The target is a DUF1643 domain-containing protein from Acetobacteraceae.

Target sequence: MDDLFPERLRPQDRHDPGGKVRLKVSGDVVSQAEFSPCGRYRYTLERRWDGKPFGSPGVCAWLMMNPSTADEQVDDPTVRRARDFSRRWGYGAMVVLNAFALRATKPTMLLEAEDPVGPGNDAAITHWAKQAEKVIAAWGLPPKPLRWRSLDVAALLAQAGVQPMALKITQSGQPSHPLYIAGDTMPVPWVAPAG

Starting nanobody, numbered sequentially along the chain: QVKLEESGGGLVQAGGSLRLSCAASERTVSDYPMAWFRQAPGAEREFVAVIDQEGDETYYADSVKGRFTISRDNAKVTVYLQMNNLKREDTAVYFCAVDDGGYPDTRESKYDYWGQGTQVTVSS

Modelled complex:
Amino acid sequence: MDDLFPERLRPQDRHDPGGKVRLKVSGDVVSQAEFSPCGRYRYTLERRWDGKPFGSPGVCAWLMMNPSTADEQVDDPTVRRARDFSRRWGYGAMVVLNAFALRATKPTMLLEAEDPVGPGNDAAITHWAKQAEKVIAAWGLPPKPLRWRSLDVAALLAQAGVQPMALKITQSGQPSHPLYIAGDTMPVPWVAPAG
Amino acid sequence: QVKLEESGGGLVQAGGSLRLSCAASERTVSDYPMAWFRQAPGAEREFVAVIDQEGDETYYADSVKGRFTISRDNAKVTVYLQMNNLKREDTAVYFCAVDDGGYPDTRESKYDYWGQGTQVTVSS
């Protein structure tokens, strides 16, 4: 049996509504995403290289702006960059979380959505932030009408007793996206900017 | 529809300088990263420089680092490229582009809105 888990690992069309989906990757890395029942939201993308079951401790959590189908691929540069940082810091796994869980190729699509956050997203963020050994905020510079979410996420993490970190903090106080940040950069505490 | 219009190109001697401008038709463009790309005759279009929405994060192609500076004036919805110490290899059509993403990206495929380009010719 090629499946690593007894529960659903093979979706009818690569997305099993309301469930966890094993994603194809190469090498020793295994990957699993968690979607809403309707498939429009992705709450988590977990990648492990330590051989432990999905959901195990020892993860580095990354809070990005929003998911896209491109970042589910094994060769996605953003996820690979976050993996490289996580491995450099000694973690055996990572989880990608999102300020907005709506799957979108561009942030402007979030502006047009009725609910870009997703009904299960705050719970997913809280759950993983409490388990993660490190939480990296990395959503870059959201469009101005969406920047309210930065404050909400900061409040959510504070209520959970979690101090988020960032690789770089922009002049406006937002946590930079990791893709072009130098690999030897050490994270610093991130504090949400005063509104 | 977003329209981008480059200006400031021309003929310049090696070692000289030029400043390119790209003005956008829509104020909302000031909320997004802007980039310069260039295409030499017979070559693929290549990245030159990108600046984030706030002017904080900038990235440059290795071939232009230290010689070119990208900046923006959001009140005028304009991005600039200051090109110093120009070399023959800098001869190209220069294009301005806008990405409606959340971070400055060096990849051409992320840019949906493009100007028509302005010619820069560096003579020896």

All structures and binding changes described here are computed predictions, not measurements.

## Variant 1: Glu57Gly

This variant carries Glu57Gly in the binder's CDR2; predicted affinity increases relative to the starting design. Glu57 forms a salt bridge with target Lys168 and a hydrogen bond to Ser176, whereas glycine only grazes target Tyr180. The pose shifts, bringing binder Asp52, Tyr59 and Pro104 against target Tyr180, Leu179 and His177, respectively, while binder Asp31 loses its salt bridge to target Lys144. The new packing plausibly outweighs the lost polar contacts. This variant becomes the reference, the best design so far, on which further substitutions are made.

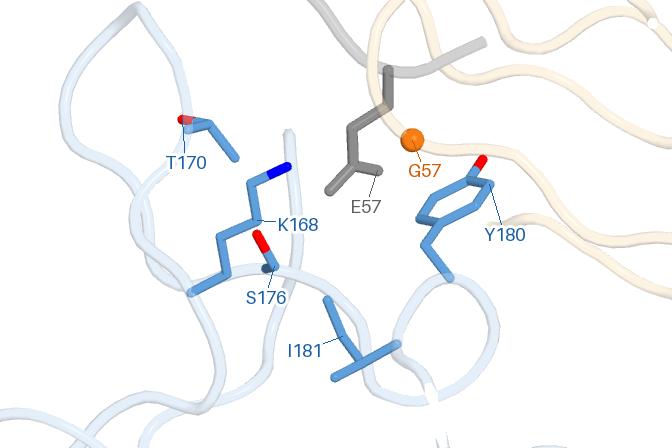
Glu57Gly near target Lys168, Ser176 and Tyr180, with the old side chain gray, the new one orange and target residues blue. Only one of the repeated predictions is pictured each time, with dashes for its possible hydrogen bonds; a bond that most other predictions lack is treated as absent in the text.

## Variant 2: Asp105Gln

With Asp105Gln in CDR3, predicted binding is about the same as for the reference. The aspartate only brushes target Pro77 and Leu179, and glutamine makes no lasting contact, so little seems to depend on this charge. Asp105 stays.

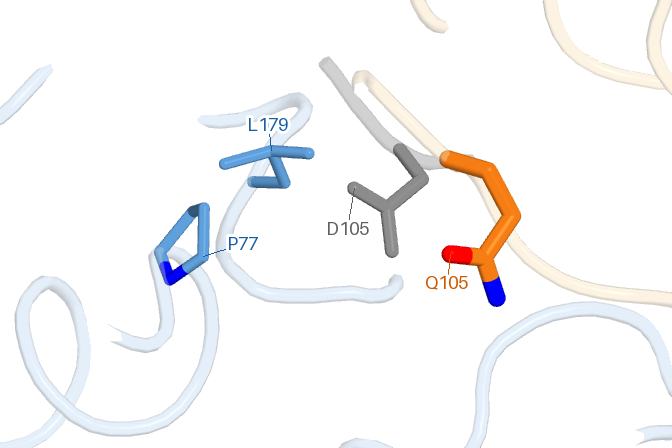
Asp105Gln beside target Pro77 and Leu179.

## Variant 3: Arg107Gly

With Arg107Gly in CDR3, computed binding comes out about equal to the reference. The arginine's salt bridge to target Asp76 and its packing on Pro77 disappear, while binder Asp112 gains packing on target Lys106. The salt bridge apparently adds little here, or its loss is offset. Arg107 is retained.

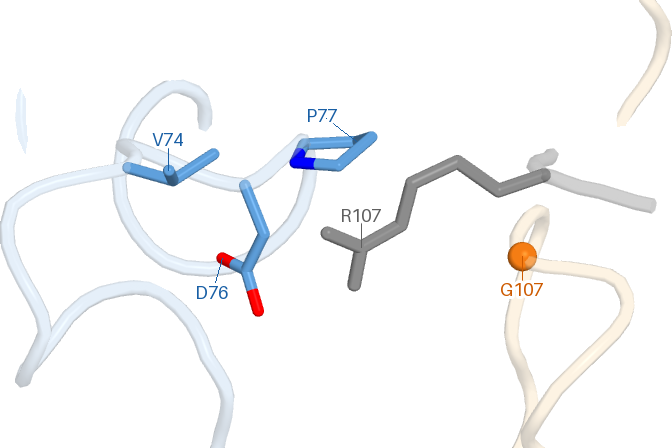
Arg107Gly near target Val74, Asp76 and Pro77.

## Variant 4: Pro104Ile and Arg107Ile

Pro104Ile with Arg107Ile, both in CDR3, is a large predicted regression from the reference. Pro104 rests on target His177, Leu179 and Tyr180; isoleucine loses Leu179. Ile107 lies against target Val21 and Pro77 but cannot pair with Asp76. Since removing the arginine alone is neutral, suspicion falls on position 104, although isoleucine at 107 could also interfere. Neither is kept.

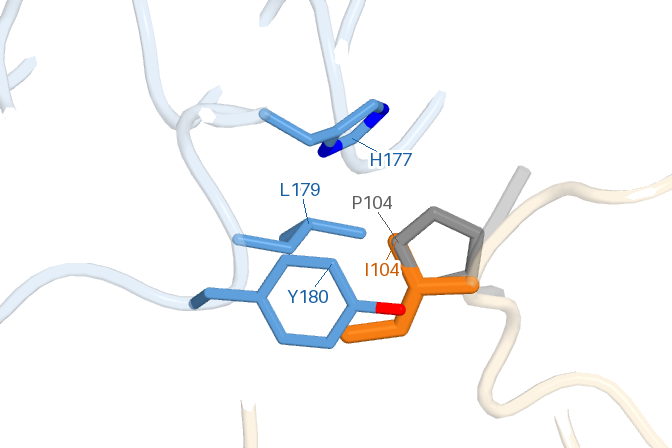
Pro104Ile against target His177, Leu179 and Tyr180.

## Variant 5: Pro104Leu

Calculations indicate that Pro104Leu alone strongly disfavors complex formation. No reliable pose emerges, so the leucine's contacts are unknown. Hydrophobicity seems insufficient: proline's compact ring and constrained backbone may be what fit CDR3 to target His177, Leu179 and Tyr180. The proline stays.

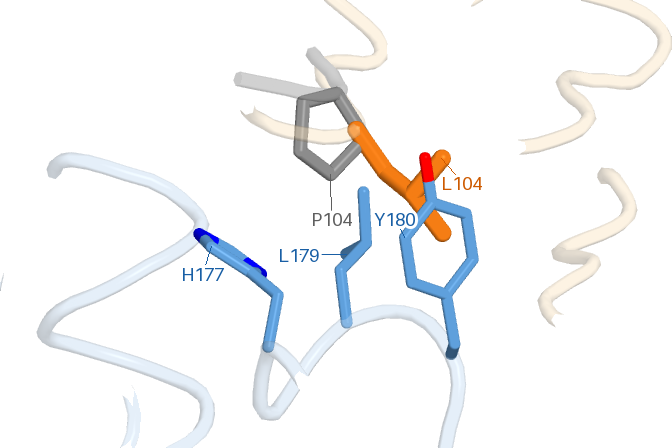
Pro104Leu laid onto the earlier design's pose, near target His177, Leu179 and Tyr180.

## Variant 6: Gly101Trp and Asp112Tyr

The variant combines Gly101Trp and Asp112Tyr in CDR3; predicted affinity rises relative to the reference. Where glycine scarcely reaches target Pro107, tryptophan spreads over Met65, Asn66, Ala104 through Pro107, and Leu110. Tyr112 gives up the aspartate's salt bridge to target Lys106 and finds no stable partner, while binder Asp31 regains target Lys144. The surface covered by the indole is a plausible cause, though the substitutions are not separated. Both enter the reference.

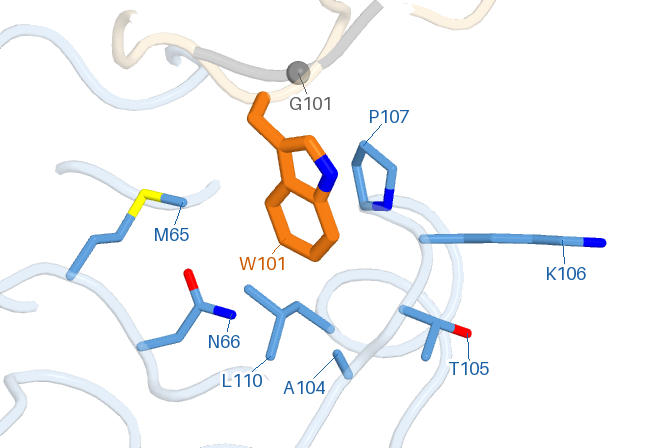
Gly101Trp among target Met65, Asn66, Ala104 through Pro107, and Leu110.

## Variant 7: Thr106Leu

With Thr106Leu in CDR3, modelled binding is weaker than for the reference. Leucine packs against target Pro77 and Leu179, which threonine hardly meets, but neighboring binder Arg107 loses its packing on target Asp76. The larger side chain may displace the loop, though the contacts do not settle this. Thr106 remains.

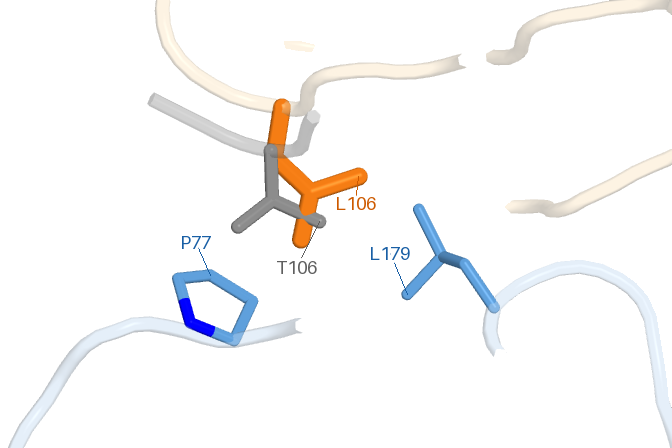
Thr106Leu beside target Pro77 and Leu179.

## Variant 8: Asp100Lys and Trp101Gln

With Asp100Lys and Trp101Gln in CDR3, predicted binding comes out stronger than for the reference. Asp100's packing on target Pro107 dwindles to a light touch with lysine, and the tryptophan's broad footprint gives way to glutamine's marginal contact with target Met65, Lys106 and Pro107. The contacts do not explain the gain, but they suggest that a large aromatic at 101 is not essential. Both substitutions are carried forward.

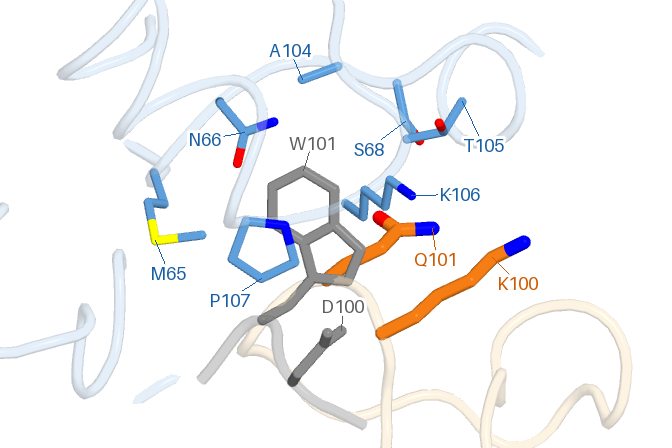
Trp101Gln and Asp100Lys near target Met65, Asn66 and Ala104 through Pro107.

## Variant 9: Ser30Asp and Lys110Glu

Ser30Asp in CDR1 with Lys110Glu in CDR3 is a predicted improvement on the reference. Position 30 has no persistent target contact before or after, and Glu110 skims target Ser68 and Ala70, where lysine skims only Ser68. Elsewhere, binder Asp31 gains packing on target Pro143, binder Tyr32 hydrogen-bonds to the backbone of target Pro107, and binder Lys100 meets target Thr105. The effect appears indirect, perhaps through added negative charge or loop positioning. The pair joins the reference.

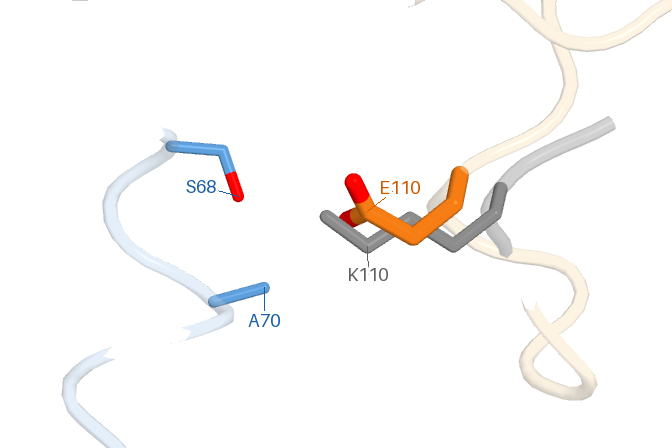
Lys110Glu near target Ser68 and Ala70.

## Variant 10: Asp99Glu and Pro104Leu

Calculations indicate that Asp99Glu with Pro104Leu, both in CDR3, strongly disfavors the complex. Asp99 lies just within reach of target Pro107 in the reference, but the variant cannot be placed with confidence. Pro104Leu has the same effect alone, so little is learned about Glu99. Both are discarded.

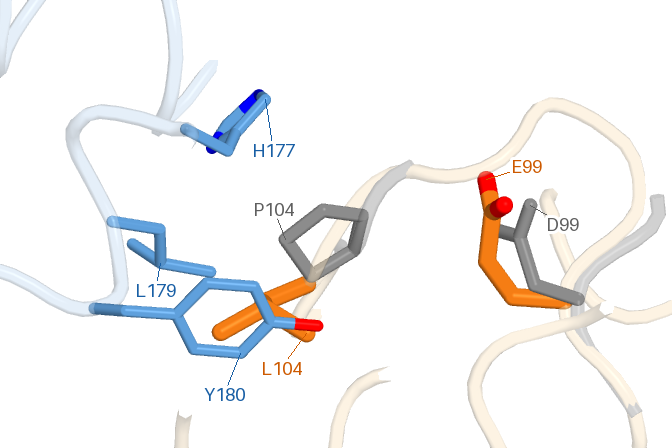
Pro104Leu and Asp99Glu laid onto the earlier design's pose, with target His177, Leu179 and Tyr180.

## Variant 11: Asp31Gly and Gly57Pro

This variant pairs Asp31Gly in CDR1 with Gly57Pro in CDR2; predicted affinity falls sharply relative to the reference, and the pose becomes uncertain. Glycine removes the side chain that contacts target Pro143 and pairs with Lys144, while proline restricts the backbone beside target Tyr180. Either could be responsible, and neither is adopted.

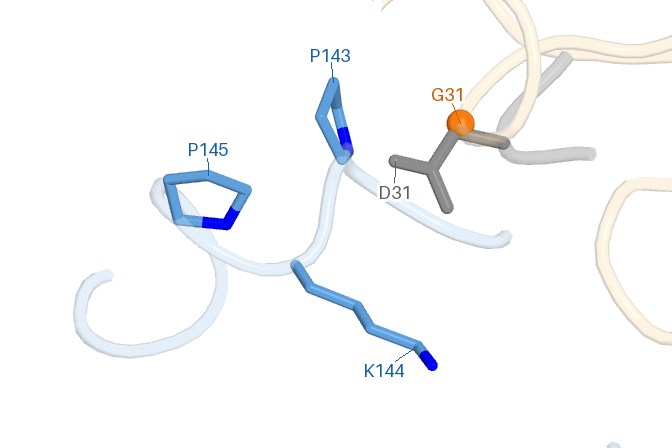
Asp31Gly near target Pro143, Lys144 and Pro145.

## Variant 12: Thr58Ile and Lys100Val

With Thr58Ile in CDR2 and Lys100Val in CDR3, predicted binding is far weaker than for the reference. Ile58 loses threonine's faint contact with target Tyr180, and the shorter Val100 keeps target Thr105 and Lys106 but misses Pro107. Binder Asp52 releases target Tyr180, which binder Tyr59 and Thr106 engage instead, and binder Tyr103 leaves target Met65. This rearrangement may account for the loss. The reference stands.

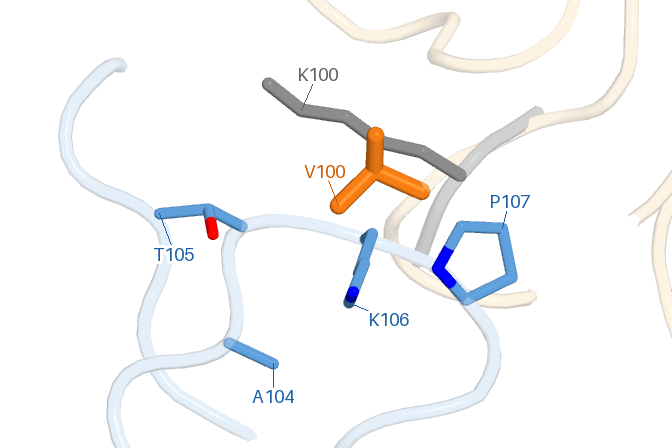
Lys100Val beside target Ala104, Thr105, Lys106 and Pro107.

## Variant 13: Asp31Arg and Asp52Val

With Asp31Arg in CDR1 and Asp52Val in CDR2, computed binding comes out much weaker than for the reference, without a dependable pose. Arginine would bring a like charge toward target Lys144, and branched, nonpolar valine may not reproduce Asp52's fit against target Leu141 and Tyr180. Their effects cannot be separated, and both aspartates stay.

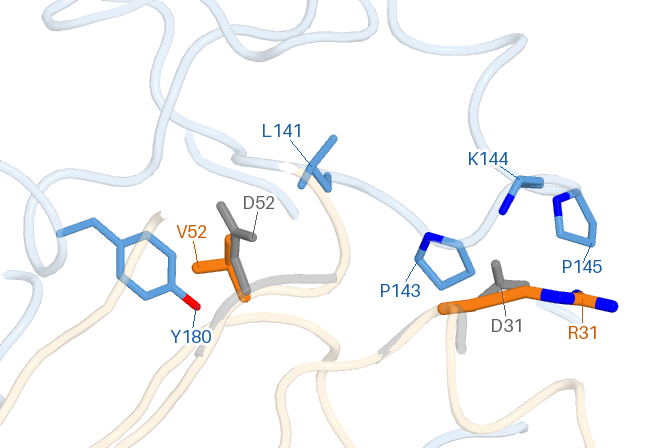
Asp31Arg and Asp52Val laid onto the earlier design's pose, near target Leu141, Pro143, Lys144 and Tyr180.

## Variant 14: Asp52Ser and Arg107Leu

Asp52Ser in CDR2 with Arg107Leu in CDR3 is a predicted step back from the reference. Serine preserves the packing and backbone hydrogen bond with target Tyr180 but loses Leu141. Leucine keeps target Pro77 but forfeits the arginine's salt bridge to Asp76 and hydrogen bond to the Ala70 backbone. Binder Asp56 also loses its salt bridge to target Lys168, while binder Asp31 gains one to target Arg147. Because Arg107 is dispensable in variant 3, albeit in an earlier background, it cannot simply take the blame. Neither substitution is kept.

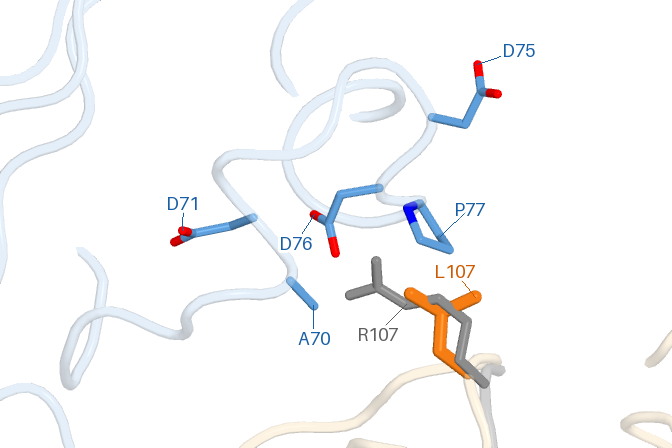
Arg107Leu near target Ala70, Asp76 and Pro77.

## Variant 15: Gly57Glu

Calculations indicate that Gly57Glu, which restores the starting CDR2 residue, strongly disfavors complex formation. Glutamate recovers its salt bridge to target Lys168 and hydrogen bond to Ser176. However, binder Asp52 loses its hold on target Tyr180, and binder Glu54 its hydrogen bond to the backbone of target Gln171. As variant 1 also suggests, this glutamate seems to hold CDR2 in a less favorable position. Gly57 stays.

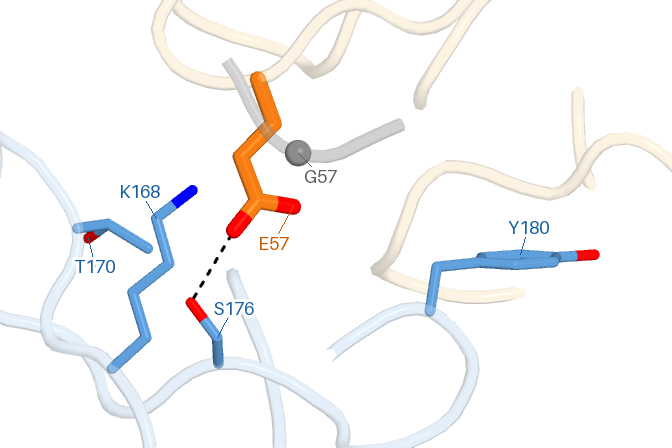
Gly57Glu near target Lys168, Ser176 and Tyr180.

## Variant 16: Gly102Asp and Pro104Arg

The variant introduces Gly102Asp and Pro104Arg into CDR3; predicted affinity drops far below the reference, and no convincing pose is found. Aspartate adds charge where glycine lightly touches the nonpolar target residues Met65 and Leu141, and arginine replaces the ring seated on target His177, Leu179 and Tyr180. The result fits the other proline replacements, though Asp102 may contribute. Both are rejected.

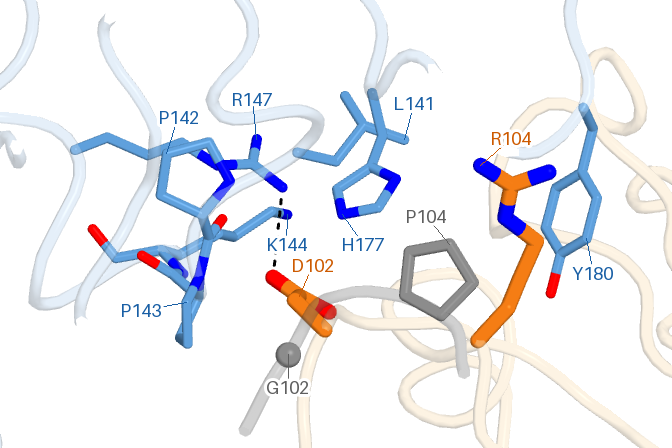
Pro104Arg and Gly102Asp laid onto the earlier design's pose, near target Leu141, His177 and Tyr180.

## The resulting design

The best design is variant 9, with a confidently modelled interface and far better predicted binding than the start. It carries Ser30Asp, Glu57Gly, Asp100Lys, Gly101Gln, Lys110Glu and Asp112Tyr.

Final sequence: QVKLEESGGGLVQAGGSLRLSCAASERTVDDYPMAWFRQAPGAEREFVAVIDQEGDGTYYADSVKGRFTISRDNAKVTVYLQMNNLKREDTAVYFCAVDKQGYPDTRESEYYYWGQGTQVTVSS

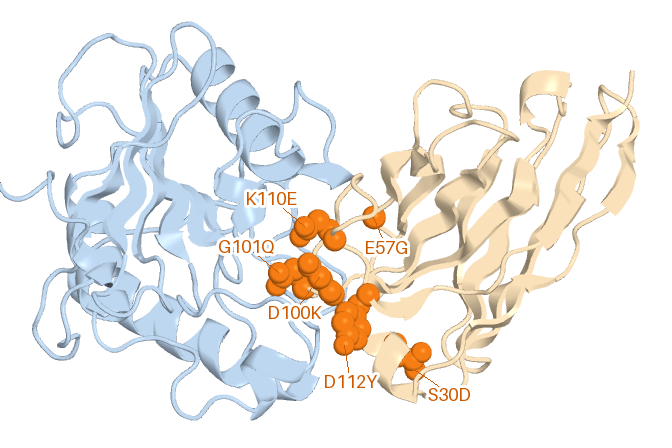
The final complex, with the target pale blue, the binder pale orange and side chains that differ from the start as orange spheres.

The predictions favor a binder fitted closely to target His177, Leu179 and Tyr180. The clearest preferences are proline at binder position 104 and glycine at 57, which appears to let binder Asp52 reach target Tyr180. Acidic side chains at binder positions 31 and 56 complement target Lys144 and Lys168, while binder Gln53 and Glu54 hydrogen-bond to target Leu141 and Ser172, respectively. In the final model, the binder's long Lys100 and aromatic Tyr32 and Tyr112 cover target Pro107, and its Gln101 and Tyr103 hydrogen-bond to target Asn66, although none is tested alone. Binder positions 105 and 107 look more tolerant, at least in an early background.

The predictions argue against replacing the binder's Pro104, placing glutamate at 57 or leucine at 106 and, less certainly, removing its aspartates at 31 and 52. An added salt bridge or hydrophobic contact is not favored when it disturbs how the neighboring loops sit on the target.